Client: The target is a NifU family protein of the SUF system for iron-sulfur cluster assembly, and the binder is a nanobody.

Target sequence: MDMYQENILDHYKHPRNKGKIEGADFQHREPNPLCGDVVEIYVKMADGKVVDLKWEGSGCAISQASASILYENLLGKTEDELNVLNVEKVLELLQTEVNPARMKCATLGLVALQKALQGQK

Starting nanobody: EVQLVESGGGLVQPGGSLTLSCAASGFSISNFDLAWYRQAPGKKRELVAGIDYEGEPIYMDSVKGRFTISRDNAKNSVYLQMNSLRAEDTAVYYCAAGLYSYGEDENYWGQGTLVTVSS

Computed backbone of the complex, before any changes:
Amino acid sequence: MDMYQENILDHYKHPRNKGKIEGADFQHREPNPLCGDVVEIYVKMADGKVVDLKWEGSGCAISQASASILYENLLGKTEDELNVLNVEKVLELLQTEVNPARMKCATLGLVALQKALQGQK
Amino acid sequence: EVQLVESGGGLVQPGGSLTLSCAASGFSISNFDLAWYRQAPGKKRELVAGIDYEGEPIYMDSVKGRFTISRDNAKNSVYLQMNSLRAEDTAVYYCAAGLYSYGEDENYWGQGTLVTVSS
């Protein structure tokens, strides 16, 4: 628990890839209406791969850290590799148990990505 | 007093089926996300399946296609239908309910029901 709490705290306090991309190929803002957490993802593709990814957000440590952890693992991925991401992968990356109350927080970044890929920019 | 009480665990042969039930009391499950977790000896407790307050389920890959989670808000209950059981499904199964709103968590856990899959 100690090491995994430290990783979540690190990504919460020092989020990776925070920012926006003008002219992103995929973009989506996903709020959680029950708690007010939000993640907005921006993805730029070249040669069938993610070449830049940024995100903005606010909310609890779980929602923000999980977005940071998930999104830093996506640089260089193909769209097919993005499309197979699921809840199990997110939980593996967090390396900690997520209680039922926080499951929507933990998956907010995944849902933002999935909706960005389903829609156009 | 808030309680979640699991039932339906037991000994079953590989390939068999079991239905786990979880009855909630002391609160309404209607606005809660619900889940089943399991813990095998010597392992961390892991999510098995969840179902949100709108009825949308999620499943871990290890159980997808074999297990079905459902909720019945009128009976204040959540269920896990387990088919095609394997030895690796042996664990204590926990029912759980969660609500996060207004900056506060509510998480409730049952005491668990043992499922043993063995010849």

Where do they meet?

Consultant: At a mostly helical site around target P100 to C105, flanked by target V87 and E88 and a loop carrying L34 and C35. Numbering is sequential along each chain, not an antibody scheme. All structures and outcomes here are computed, with no experiment behind them.

Client: What does I58->L in CDR2 do?

Consultant: It ranks about the same, so the start remains the running best. Isoleucine rests against target V87, whereas leucine meets target M103, as binder A35 now does too. One hydrophobic contact seems to compensate for another.

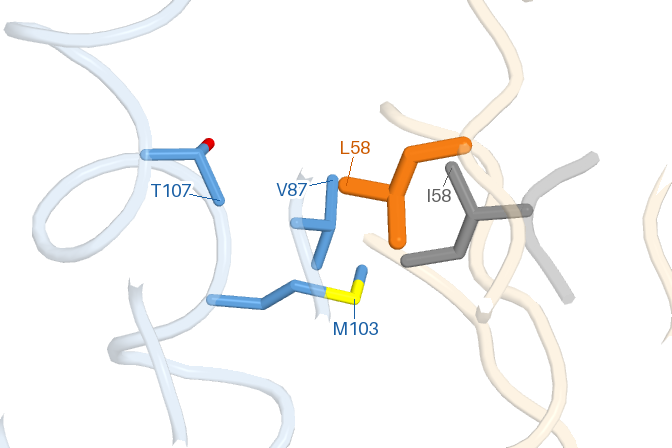
I58->L near target V87, M103 and T107, with the old side chain gray, the new one orange and target residues blue. Dashes in these pictures mark polar contacts in a single prediction; only those that persist from model to model count as bonds in the text.

Client: And Y100->W in CDR3?

Consultant: Predicted affinity decreases. Tyrosine lies against target C35, A101, R102 and C105. Tryptophan keeps these and adds target C60, but binder D61 loses its backbone hydrogen bond to target E88. The larger ring may disturb the fit elsewhere.

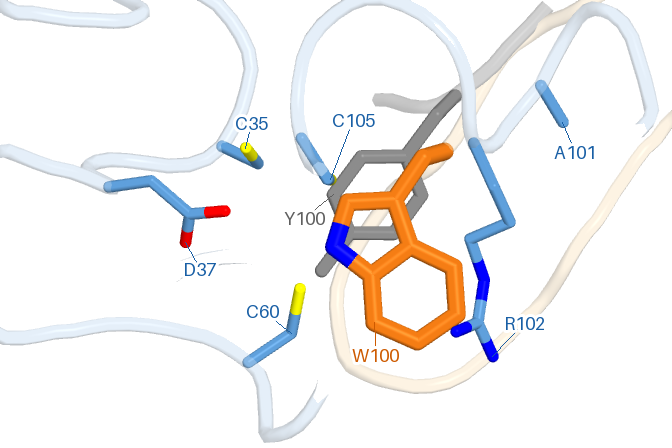
Y100->W among target C35, C60, A101, R102 and C105.

Client: What about G98->L + L99->Y in CDR3?

Consultant: The variant ranks far worse. The original residues only graze the target around A101, yet the new pair leaves no reliable pose. The loop may need glycine's small size or flexibility, though the two mutations are not separated.

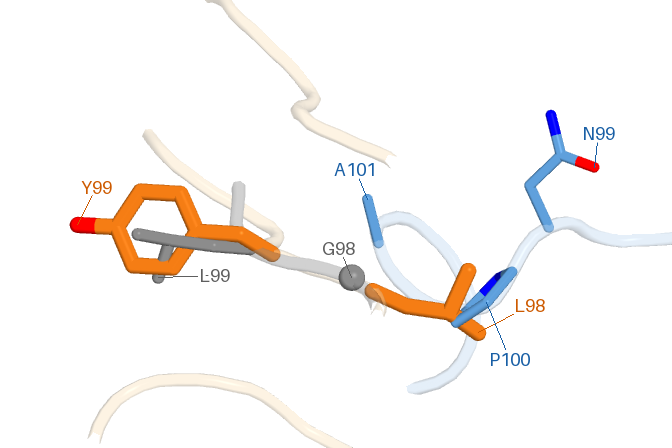
G98->L + L99->Y laid onto the earlier pose, near target N99, P100 and A101.

Client: How does D33->N + N107->D, in CDR1 and CDR3, fare?

Consultant: It is far inferior by the score. D33 lightly touches target P100 and K104, while N107 lies along target N99 to A101 and hydrogen-bonds to the A101 backbone. The variant cannot be placed with confidence, so no new contacts reveal which mutation is responsible.

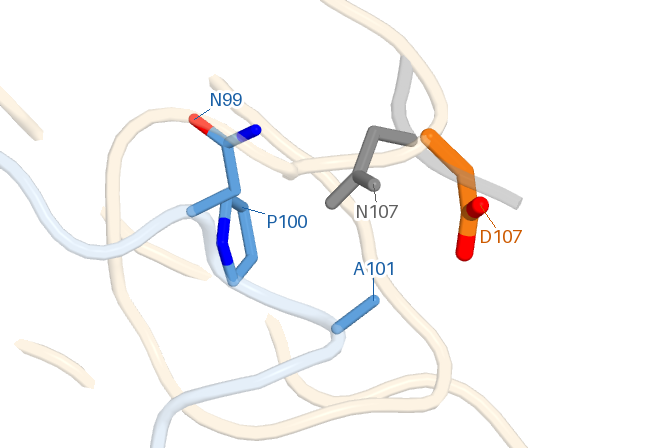
N107->D laid onto the earlier pose, beside target N99, P100 and A101.

Client: And G98->I + Y102->I in CDR3?

Consultant: Predicted affinity decreases sharply, and the pose becomes uncertain. G98 skims target P100 and A101, and Y102 skims target L34. A branched side chain replacing glycine could strain the loop, but either mutation may contribute.

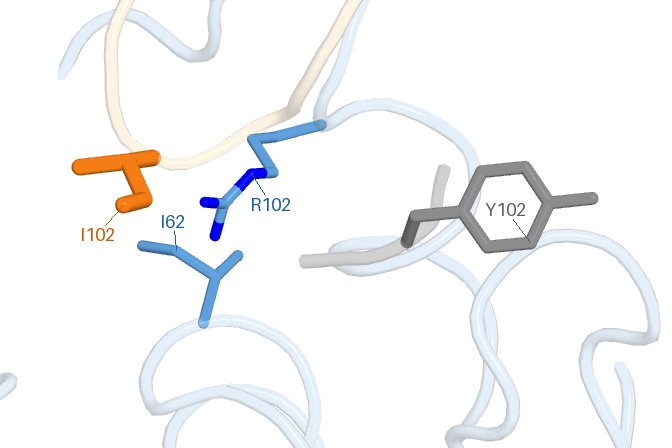
Y102->I laid onto the earlier pose, with target I62 and R102.

Client: What happens with Y100->D + D105->W in CDR3?

Consultant: It underperforms in silico. Of the tyrosine's partners, aspartate keeps only target C35, and it sits near the like charge of target D37. W105 still touches target A101 and R102 but cannot form D105's salt bridge to R102. Both changes plausibly spoil the charge match.

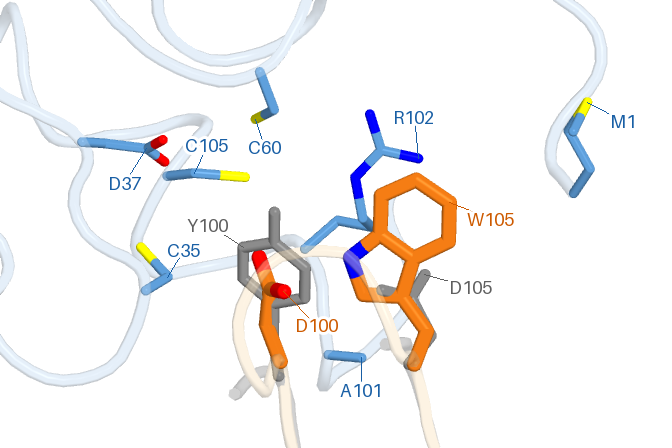
Y100->D + D105->W near target C35, D37, A101 and R102.

Client: What about E106->F, also in CDR3?

Consultant: It ranks far worse, with no dependable pose. The glutamate hardly reaches target A101, so its contacts don't explain a loss this large.

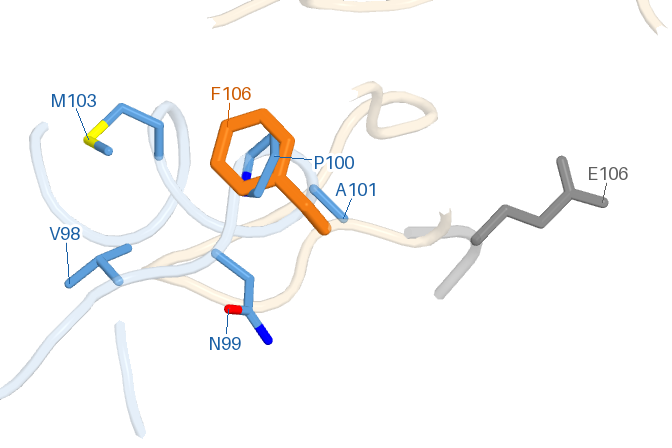
E106->F laid onto the earlier pose, near target N99, P100 and A101.

Client: And D33->N by itself?

Consultant: Predicted affinity decreases steeply, and the binder has no clear placement. Asparagine keeps roughly the same shape but removes a negative charge near target K104, so attraction may matter despite little direct contact. This mutation alone could account for the earlier paired result, leaving N107->D unjudged.

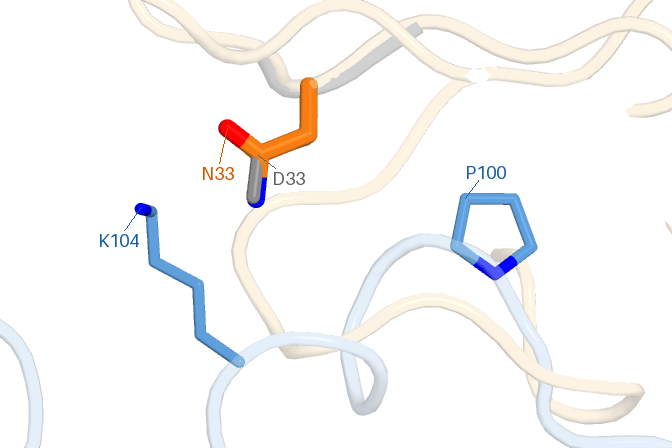
D33->N laid onto the earlier pose, beside target P100 and K104.

Client: How does D52->L in CDR2 compare?

Consultant: It underperforms badly in silico. D52 forms a salt bridge with target K104, which leucine cannot do. Losing that pairing is a likely reason why no trustworthy pose emerges.

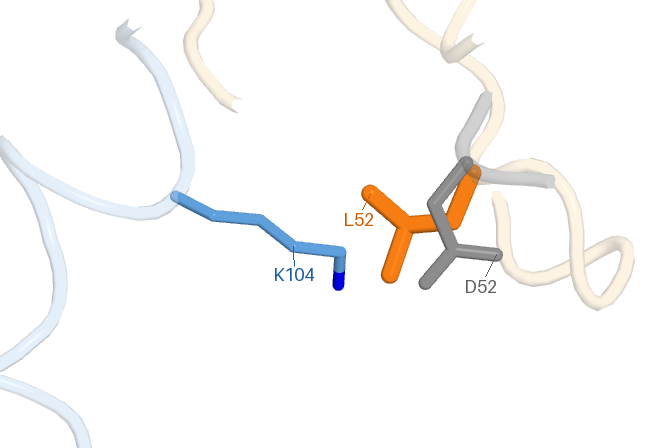
D52->L laid onto the earlier pose, beside target K104.

Client: What does D33->L do?

Consultant: It is far inferior by the score, with the pose unresolved. Neither a polar nor a hydrophobic neutral residue substitutes for this aspartate, which supports a role for its charge near target K104.

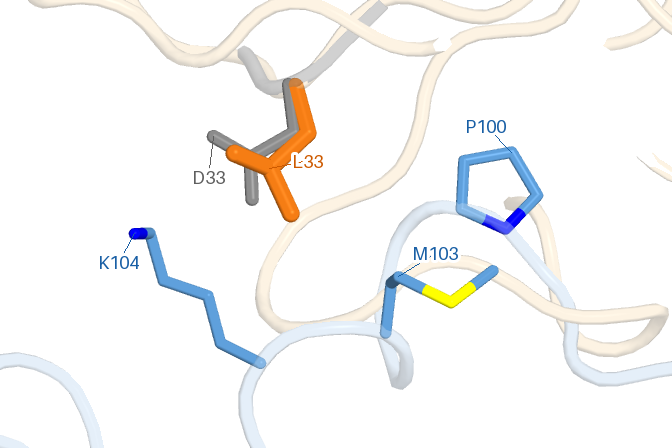
D33->L laid onto the earlier pose, near target P100, M103 and K104.

Client: And G50->Y in CDR2?

Consultant: Predicted affinity increases, and this variant becomes the running best. Glycine makes no lasting target contact, while tyrosine settles against target M103. The ring probably fills empty space, and methionine's flexible, sulfur-containing side chain is a good partner for aromatics.

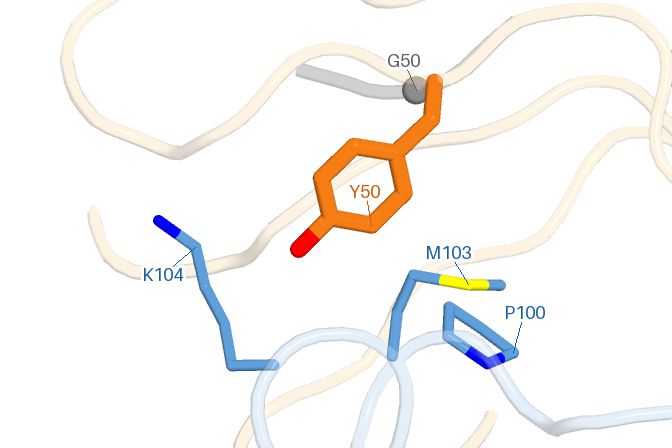
G50->Y beside target P100, M103 and K104.

Client: What about G98->Q in CDR3?

Consultant: It ranks far worse than the new running best. Glycine just brushes target P100 and A101, and with glutamine no convincing pose remains. This isolates position 98 and agrees with the leucine and isoleucine variants: the loop seems to lack room for a side chain or to need glycine's backbone freedom.

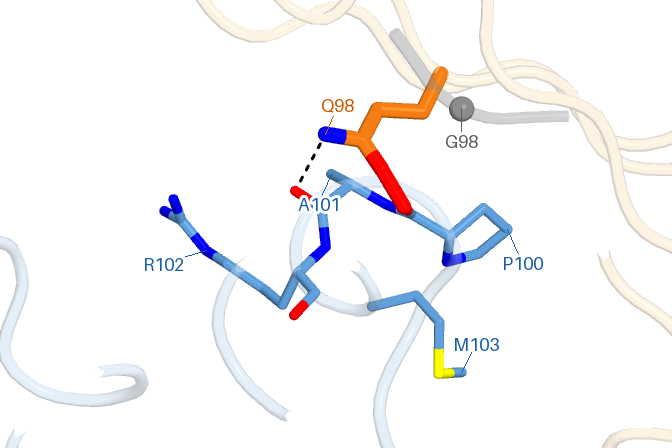
G98->Q near target P100, A101, R102 and M103.

Client: How does L34->V + Y50->G, in the binder's CDR1 and CDR2, fare?

Consultant: Predicted affinity decreases greatly, and the pose shifts. Removing the ring forfeits its contact with target M103. Binder position 34 has no stable target contact with either side chain, so any added cost of valine is probably indirect, perhaps through the nanobody's core.

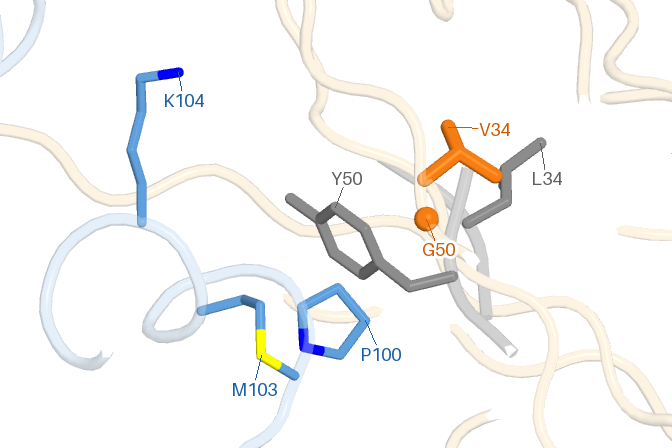
Binder L34->V + Y50->G, with target P100, M103 and K104.

Client: And L99->H in CDR3?

Consultant: It outperforms the running best in silico and is carried forward with Y50. Histidine, like leucine, only grazes target A101, so its own contacts don't explain the gain. Binder Y102 now reaches target C35, which may reflect a small loop adjustment.

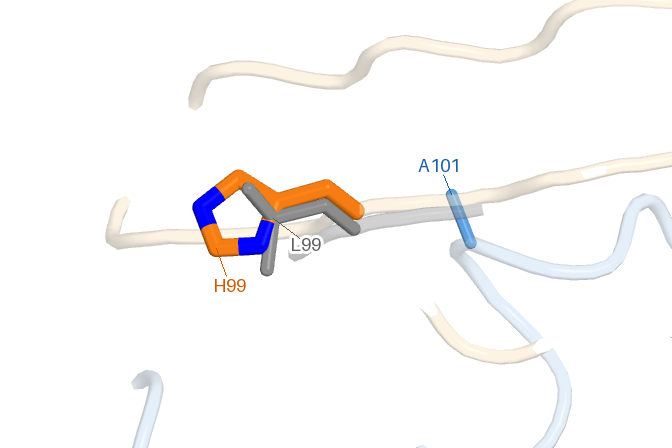
L99->H beside target A101.

Client: What happens with Y53->G + Y102->R, in CDR2 and CDR3?

Consultant: Predicted affinity is essentially unchanged, and neither mutation is kept. In the running best, Y53 skims target L34, and Y102 lies against target L34 and C35. Neither replacement holds a target contact, suggesting that these rings contribute little here.

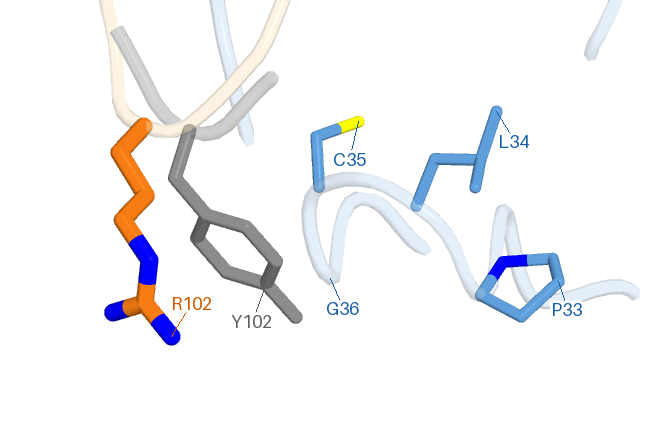
Y102->R near target P33, L34, C35 and G36.

Client: And Y102->F alone?

Consultant: It is about level by the score, so tyrosine stays. Without the hydroxyl, the ring loses target C35 and only brushes target L34. Again these contacts look dispensable, which cautions against crediting them for the gain from H99.

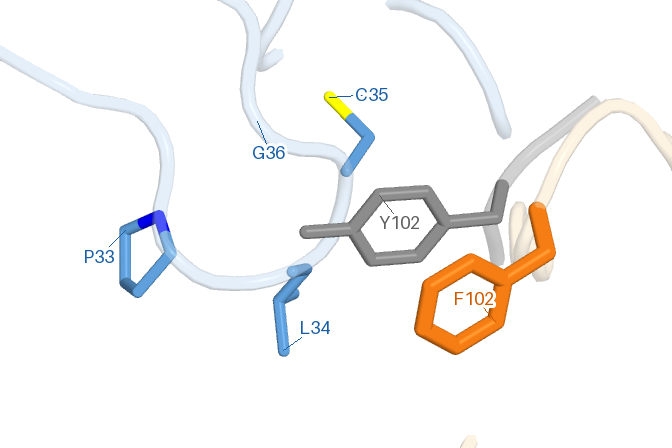
Y102->F near target P33, L34, C35 and G36.

Client: What about D52->Y + A97->M, in CDR2 and CDR3?

Consultant: It ranks far worse. Y52 trades the salt bridge with target K104 for a hydrogen bond to target T107, while position 97 scarcely touches target P100 either way. Binder D33 and E54 now pair with K104, binder M60 moves from target V87 to L91 as binder L47 leaves it, and Y100 loses target A101. The rearrangement apparently cannot replace D52, consistent with D52->L, although M97 may also cost something.

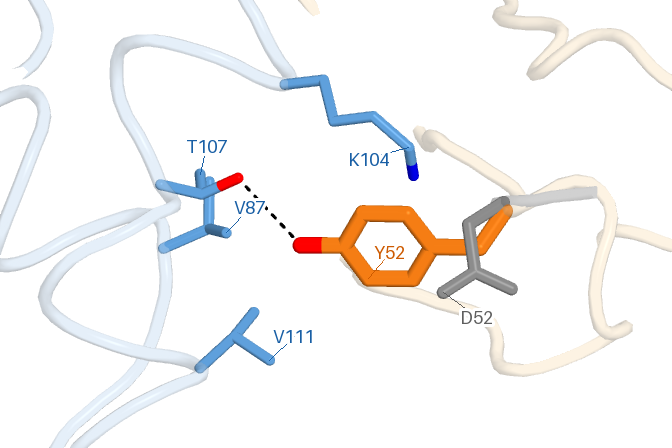
D52->Y with the old binder laid onto the new pose, near target V87, K104, T107 and V111.

Client: How does E56->L + I58->M in CDR2 compare?

Consultant: It is superior by the score and becomes the running best. E56 has no consistent target partner, whereas leucine meets target V111. M58 keeps isoleucine's contact with target V87 and extends to T107 and L110. Covering more of this largely nonpolar helical surface probably helps, though neither mutation can be credited alone.

Elsewhere, binder N31 gains target L34, D33 closes against target K104, and Y50 hydrogen-bonds to that lysine's backbone. In exchange, binder L47, D52 and M60 lose packing against target L91, K104 and V87 respectively, though the D52 salt bridge survives.

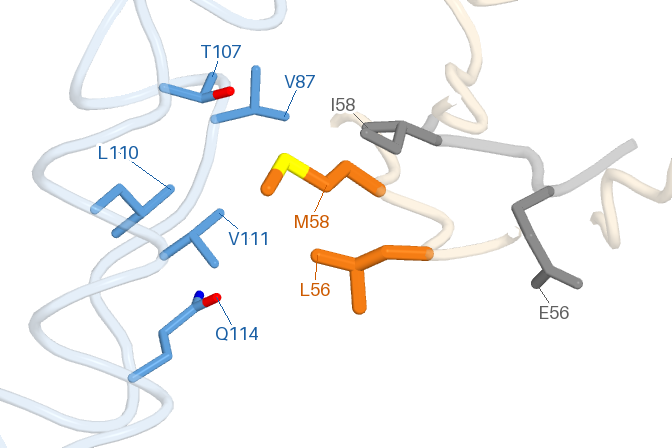
E56->L + I58->M near target V87, T107, L110 and V111.

Client: Which design is best overall?

Consultant: The one carrying G50->Y + E56->L + I58->M + L99->H. It ranks far better than the start, and its interface is predicted with confidence.

Final nanobody: EVQLVESGGGLVQPGGSLTLSCAASGFSISNFDLAWYRQAPGKKRELVAYIDYEGLPMYMDSVKGRFTISRDNAKNSVYLQMNSLRAEDTAVYYCAAGHYSYGEDENYWGQGTLVTVSS

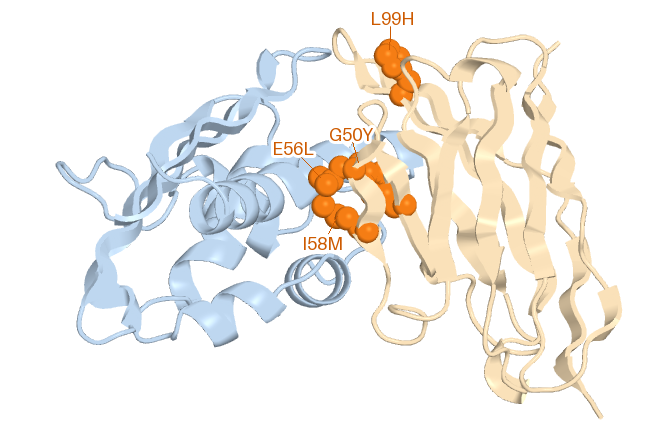
The final complex, with the target pale blue, the binder pale orange and side chains that differ from the start as orange spheres.

Client: So what does this target want from a binder?

Consultant: The predictions favor acidic side chains around its basic residues. Target K104 is met by binder D33, D52 and E54, and a neutral replacement of either aspartate is very costly. Binder D105 pairs with target R102, though it is never changed alone.

They also favor nonpolar cover over the helices: an aromatic ring at binder position 50 against target M103, and leucine with methionine at 56 and 58 across target V87, T107, L110 and V111. In CDR3, they prefer glycine at 98, histidine over leucine at 99, and tyrosine at 100 against target C35, R102 and C105. Framework Y37 and W109 rest on target P100, and D61 hydrogen-bonds to target N86 and E88, but no variant probes them.

Binder positions 53 and 102 appear more forgiving. What the predictions advise against is neutralizing D33 or D52, adding bulk at 98, putting phenylalanine at 106, or replacing Y100 with a larger ring or, probably, an acid that faces target D37.